# Side-chain swaps in a minibinder against a bacterial nucleic acid-binding protein

The target is a bacterial nucleic acid-binding protein, or possibly one domain of it. The site is a mostly helical surface, with a hydrophobic patch bordered by polar and charged residues.

Target sequence: MIIISDTSPINNLAAINQLELIQKLYGTVIIPEAVYRELTDPDFLVAGAKEVQTFSWIQTRVVQDWTMVEALSNELDIGEAEAIVLALEMKAEQVLIDERRGRMIAARLNLGYTGILGILVEAKSQGLISAVKPLLDDLINKAGFWVAEPLYKSVLQLVDENDFI

The starting minibinder, 78 residues long: NKKRRKKLKRIITKLIIKAISLQQNVYEDPDDKEDKKKYKKYLKLGIKFAKKLVKEDPDSLDILEDFENILEDLLSSQ

This is the structural model for those sequences.
């Protein structure tokens, strides 16, 4: 029921006007203050900045265990570190993280996690979208989301969307 | 048996999401033998459950074939 997000899933989905998928899948999503600051940094205009300030279903929380945040910051950026610690504190069901090091640490801590590709697969499975391919292509072309060609093909094969016609 | 078919589809979706995540890890660090073993394990698990789904829903044969093809490609590249 409780879902924590790092910066990347919000930024990427906002960039393709699909941020509402997070609400439809998870209801309320929680971000730590570091993620809020990254998205709203006045020196860098990024997709998602307006939404995290205006959407009632995106809530910002302050992490309590700053000692653990500092320990994780040796391996992770501050947004990922705060997201993982906040997920532990709140006993979140999963954390939305796209970076490999964050996924590995979440797995080591027995935290559930998923990235943006998993969000798209779940959305199709629930009938929220009819196909993954158009949104994945938008992520690549509009949001600058990078995916290796073998991974791109495997995702589309596993959701039965063959791109060789 | 609509309820069994829906449960099998839900299990397969979770296996797909897990396999995707493990494939990302393997691509980003090809020397990580543990994640490669887990990736193979989840593909095999996907095949097992997809075979059960095809019995309940023959139109799902493509799902089984997709898992089998991905696993075969992985094994032939070792």
């Amino acid at each position: 029921m409780i879902i924590i997000s790092d910066t990347s899933p919000i930024n990427n989905l906002a960039a393709i006007n699909q941020l509402e998928l997070i609400q439809k899948l998870y209801g309320t999503v929680i971000i730590p203050e570091a993620v809020y600051r990254e998205l709203t940094d006045p020196d860098f205009l990024v997709a998602g900045a307006k939404e995290v300030q205006t959407f009632s279903w995106i809530q910002t929380r302050v992490v309590q265990d700053w000692t653990m945040v500092e320990a994780l910051s040796n391996e992770l950026d501050i947004g990922e570190a705060e997201a993982i610690v906040l997920a532990l504190e709140m006993k979140a069901e999963q954390v939305l993280i796209d970076e490999r090091r964050g996924r590995m640490i979440a797995a080591r801590l027995n935290l559930g996690y998923t990235g943006i590709l998993g969000i798209l697969v779940e959305a199709k499975s629930q009938g929220l979208i009819s196909a993954v391919k158009p949104l994945l292509d938008d992520l690549i072309n509009k949001a600058g989301f990078w995916v290796a060609e073998p991974l791109y093909k495997s995702v589309l094969q596993l959701v039965d969307e063959n791109d060789f016609i | 048996n609509k309820k069994r078919r829906k449960k099998l589809k839900r299990i397969i979706t979770k296996l797909i999401i897990k396999a995707i995540s493990l494939q990302q890890n393997v691509y980003e660090d090809p020397d990580d033998k543990e994640d490669k073993k887990k990736y193979k394990k989840y593909l095999k698990l996907g095949i097992k459950f997809a075979k059960k789904l095809v019995k309940e829903d023959p139109d799902s044969l493509d799902i089984l074939e997709d898992f089998e093809n991905i696993l075969e490609d992985l094994l032939s590249s070792q």

On the target, L117, V121, L151, V155 and L158 supply the hydrophobic surface, R100 and R103 form a basic edge, and D160 adds a negative charge in a loop. The binder lays helix 1 across the patch, places the following acidic loop by target R100, and brings helix 3 against target S154, Q157 and L158.

All structures and binding effects here are computed predictions, not measurements. Each candidate is made from the current lead, meaning the best design so far, and compared with it.

## 1. D66A

Under D66A, the interface with the target is predicted to become stronger. In binder helix 3, D66 rests against target Q157 and puts its negative charge near that of target D160. Alanine keeps the Q157 contact and also meets target L158. The gain plausibly comes from relieving repulsion while fitting a small nonpolar group beside the patch. D66A is carried forward.

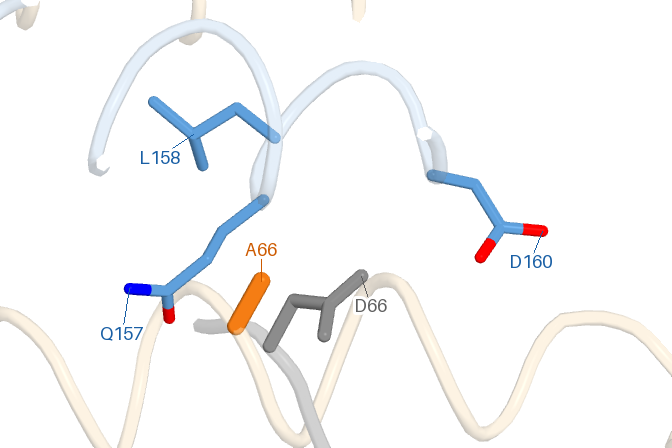
D66A beside target Q157, L158 and D160, with the old side chain in gray, the new one in orange and target residues in blue. Each close-up shows one of several predicted models, with close polar atoms joined by dashes; only those that persist from model to model count as bonds in the text.

## 2. D29I

The D29I variant has lower predicted affinity than the current lead. D29, in the loop after binder helix 1, lies against target R100 and forms a salt bridge with it. Isoleucine still touches the arginine but cannot pair with its charge, and this branched side chain apparently offers too little in return. D29 stays.

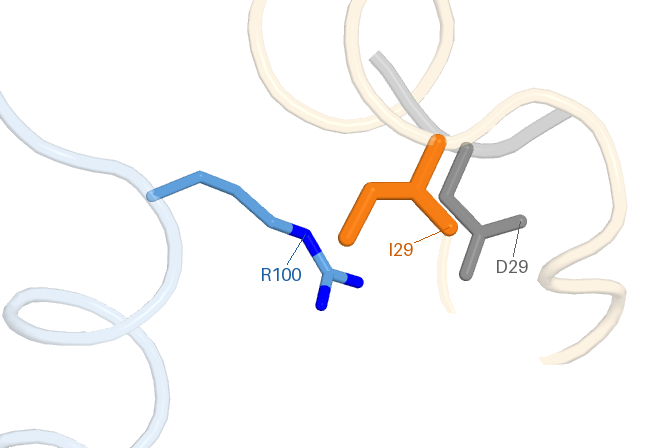
D29I next to target R100.

## 3. Q24L

Within the binder, the Q24L swap leaves predicted affinity about the same. Either side chain on helix 1 nestles against target R103 and L151. Elsewhere, binder N25 and Y27 lose contact with target R100 and P150, respectively, and binder D35 loses its salt bridge to R100. Leucine may suit L151 well enough to offset those losses, but the swap is not kept.

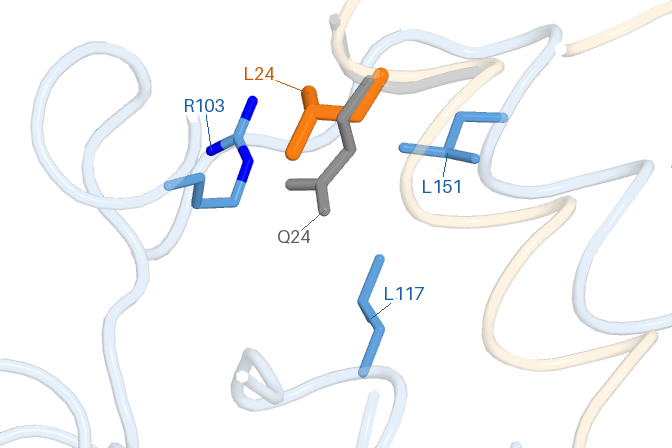
Q24L among target R103, L117 and L151.

## 4. A66W

Here A66W is examined, and modelled binding is diminished by it. Tryptophan keeps alanine's contact with target L158, gives up Q157, and hydrogen-bonds to target S154, including its backbone. Meanwhile, binder Q23 loses its hydrogen bonds to S154 and the target P150 backbone, and binder N25 comes off target R100. The bulky ring seems to make its own bonds at its neighbors' expense, so A66 remains.

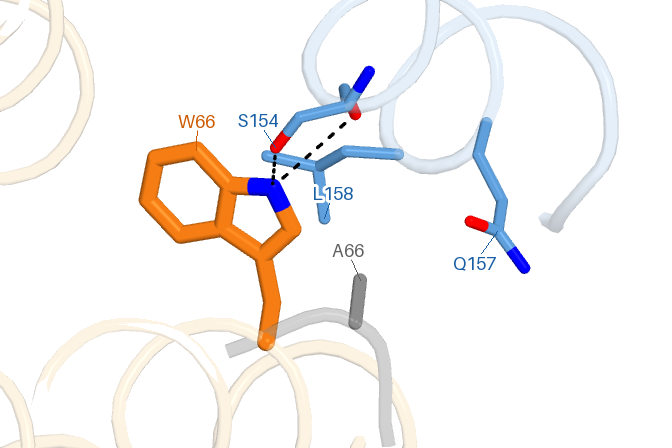
A66W with target S154, Q157 and L158.

## 5. Y39F

Assuming the binder acquires Y39F, the complex is expected to be more stable. This helix 2 position has no consistent contact with the target, with or without the hydroxyl. Elsewhere, binder I20 gains contact with target L158, while binder Q23 loses its hydrogen bond to the target P150 backbone. An adjustment in how the helices sit is possible, though the contacts do not establish a cause. Y39F joins D66A in the current lead.

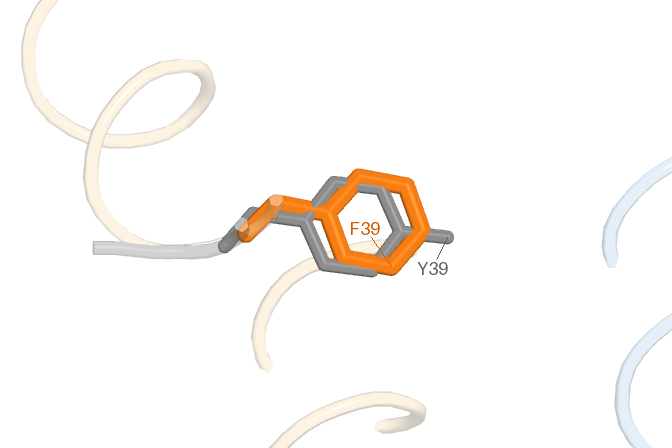
Y39F, with no target residue near enough to draw.

## 6. Y27L

With Y27L, the modelled interface becomes stronger. Near the end of binder helix 1, tyrosine touches target A148, P150 and L151, whereas leucine touches only P150 and L151. A compact aliphatic group probably fits this nonpolar spot better than an aromatic ring, despite its shorter reach. Y27L is carried forward.

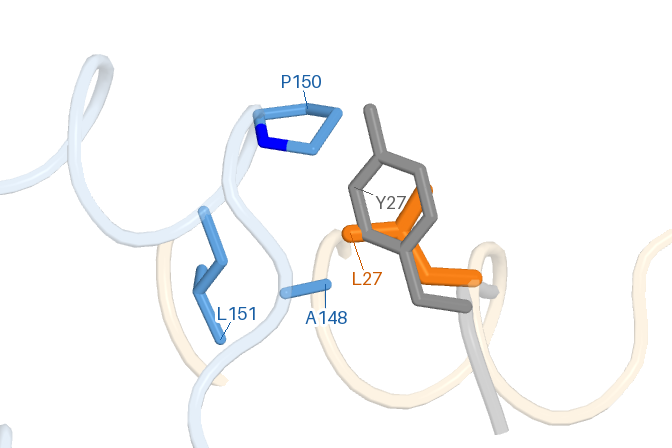
Y27L against target A148, P150 and L151.

## 7. I16S

The I16S variant roughly matches the current lead in predicted affinity. On binder helix 1, isoleucine meets target V121 and L158, and serine retains only L158. However, binder I63 now reaches L158, and binder N69 hydrogen-bonds to target Q157. These additions may compensate for the lost hydrophobic surface. The current lead keeps I16.

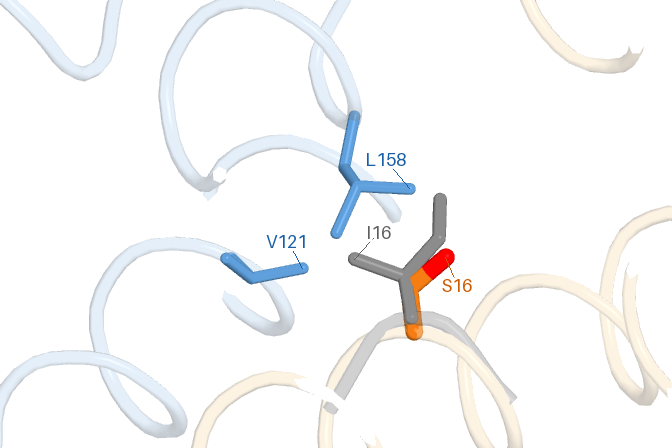
I16S near target V121 and L158.

## 8. E65Q

Making the E65Q swap does not appreciably alter computed affinity. Neither glutamate nor its neutral amide counterpart holds a contact with the target from this helix 3 position. A hydrogen bond appears between binder N69 and target Q157, but brings no evident benefit. E65 stays.

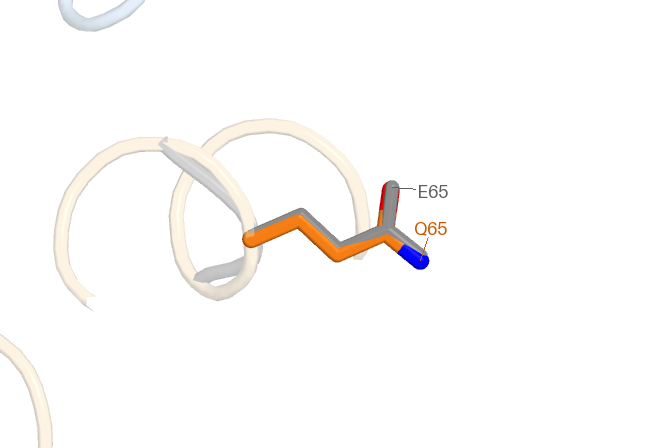
E65Q, with no target residue within drawing range.

## 9. L27F

This candidate carries L27F, which diminishes predicted binding. Leucine sits against target P150 and L151, while phenylalanine leaves both and touches A148. Tyrosine and phenylalanine have now each fared worse than leucine, suggesting that the trouble lies in the ring's size or shape more than in tyrosine's hydroxyl. L27 is retained.

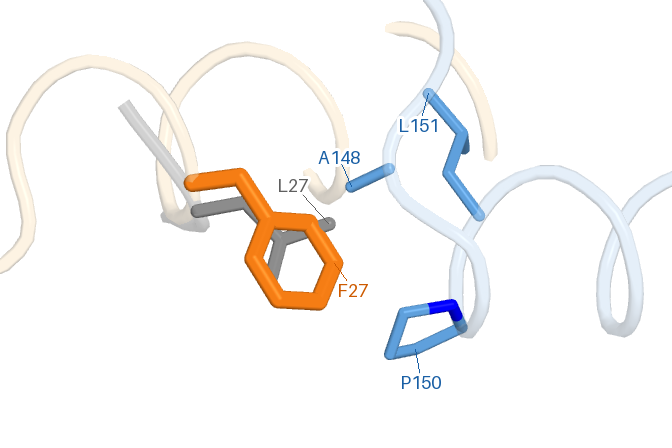
L27F beside target A148, P150 and L151.

## 10. L74F

If the binder acquires L74F, the complex is predicted to be about as stable as before. Neither side chain at this helix 3 position stays in touch with the target, so the extra hydrophobic bulk presumably adds nothing to the interface. The current lead is unchanged.

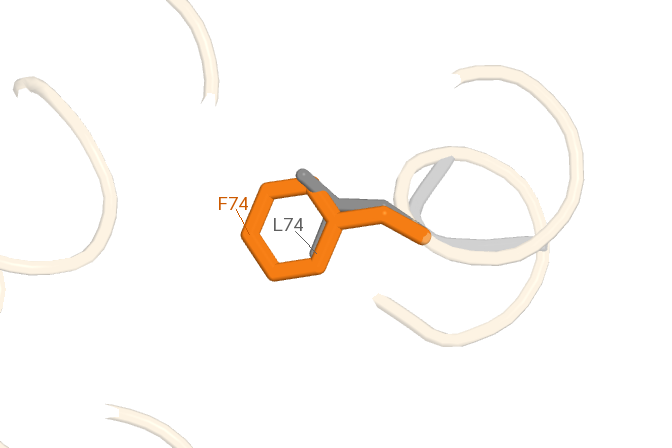
L74F, with no target residue close enough to show.

## 11. I20H

Under I20H, the interface is predicted to become far weaker. From binder helix 1, I20 reaches target L117, V155 and L158 in the heart of the hydrophobic patch. The histidine variant cannot be placed reliably on the target, so its contacts are unknown. A likely explanation is that burying a polar imidazole among aliphatic side chains strips away its water without supplying hydrogen-bond partners. I20 stays.

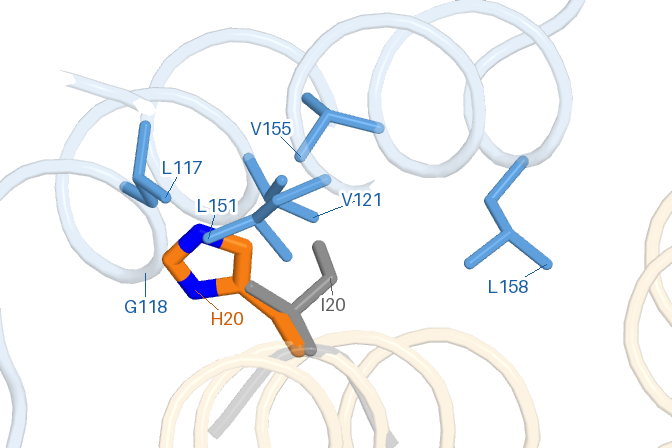
I20H, overlaid on the earlier design's pose, with target L117, G118, V121, L151, V155 and L158.

## 12. D62L

For the D62L variant, computed affinity is about level with the current lead. D62 on binder helix 3 touches target D160, bringing like charges together. Leucine preserves the contact and removes the charge. Perhaps that repulsion is weak, or leucine is no better a neighbor for a carboxylate. The swap is not adopted.

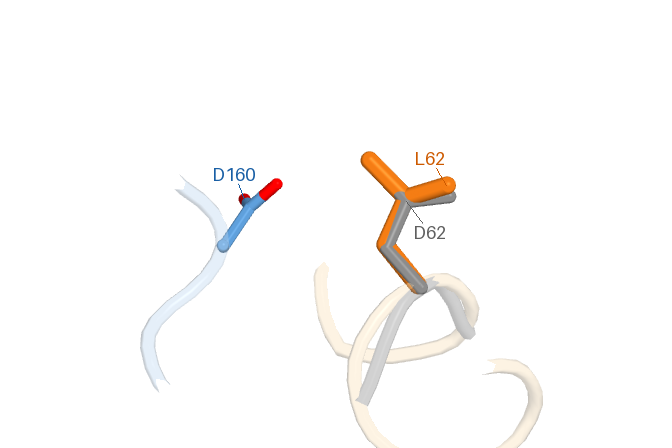
D62L next to target D160.

## 13. L27I

In the binder, L27I makes essentially no difference to predicted affinity. Isoleucine keeps leucine's contact with target L151 and trades P150 for A148. This fits a preference for a medium aliphatic side chain, with some freedom in where it branches. The current lead keeps leucine.

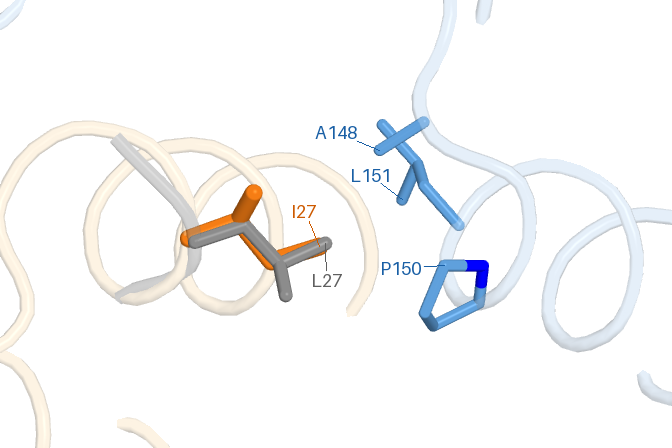
L27I with target A148, P150 and L151.

## 14. Q23N

Here the swap is Q23N, and binding is expected to be diminished by it. On binder helix 1, both amides touch target L151 and hydrogen-bond to target S154, so the contacts alone do not explain the loss. Asparagine is one methylene shorter and generally less favorable in helices, and either could matter. Q23 stays.

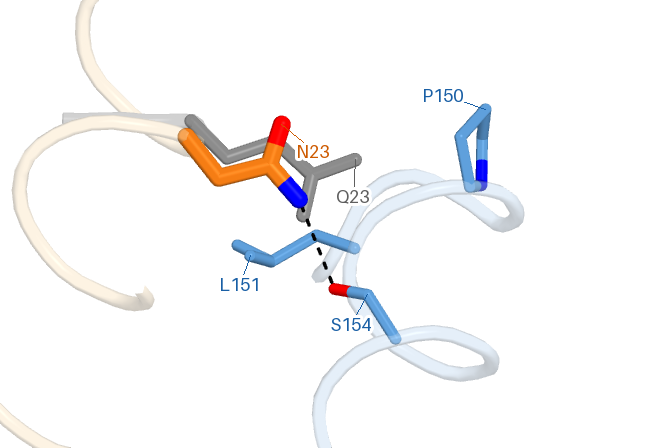
Q23N near target P150, L151 and S154.

## 15. D29Y

Assuming the binder takes on D29Y, the modelled complex is about as stable as before. Tyrosine gives up the loop residue's salt bridge but still lies against target R100. Isoleucine loses the same bridge and fares worse than aspartate, so the replacement evidently matters. Aromatic rings often interact well with arginine, which may compensate here. D29 is retained.

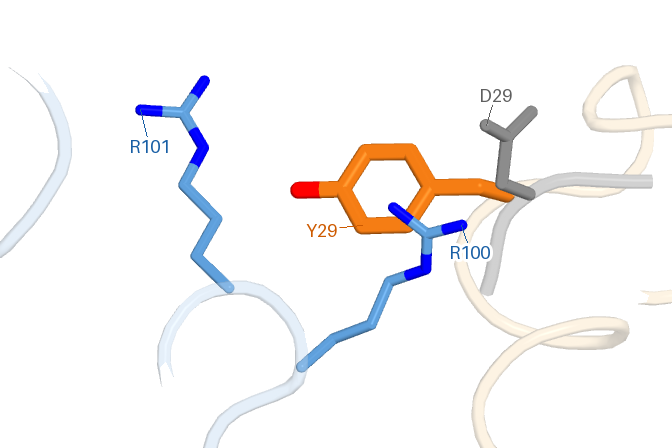
D29Y beside target R100 and R101.

## The best design and what this target wants

The best design overall is D66A+Y39F+Y27L, which is predicted to bind far better than the start and has a confidently modelled interface.

Its sequence: NKKRRKKLKRIITKLIIKAISLQQNVLEDPDDKEDKKKFKKYLKLGIKFAKKLVKEDPDSLDILEAFENILEDLLSSQ

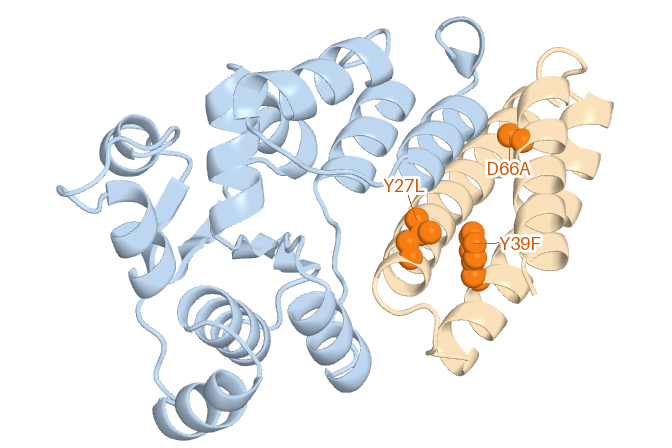
The whole final complex, with the target in pale blue, the binder in pale orange and the D66A+Y39F+Y27L side chains as orange spheres.

The predictions favor an aliphatic face on binder helix 1. I20 is its apparent anchor against target L117, V155 and L158, flanked by binder I17 and the more forgiving I16. Binder position 27 does best with leucine or isoleucine against target L151, and position 23 prefers glutamine to asparagine beside target S154. On helix 3, a small alanine at 66 is favored, meeting target L158 alongside binder F67 and I70. Away from the interface, phenylalanine is preferred to tyrosine at binder position 39.

At the basic edge, binder E28 pairs with target R103, and binder D29, D32 and D35 pair with target R100. Of these acids, only D29 is varied, and tyrosine serves about as well there.

The predictions argue most strongly against histidine at binder position 20, and also against aromatic rings at 27, isoleucine at 29, and aspartate or tryptophan at 66.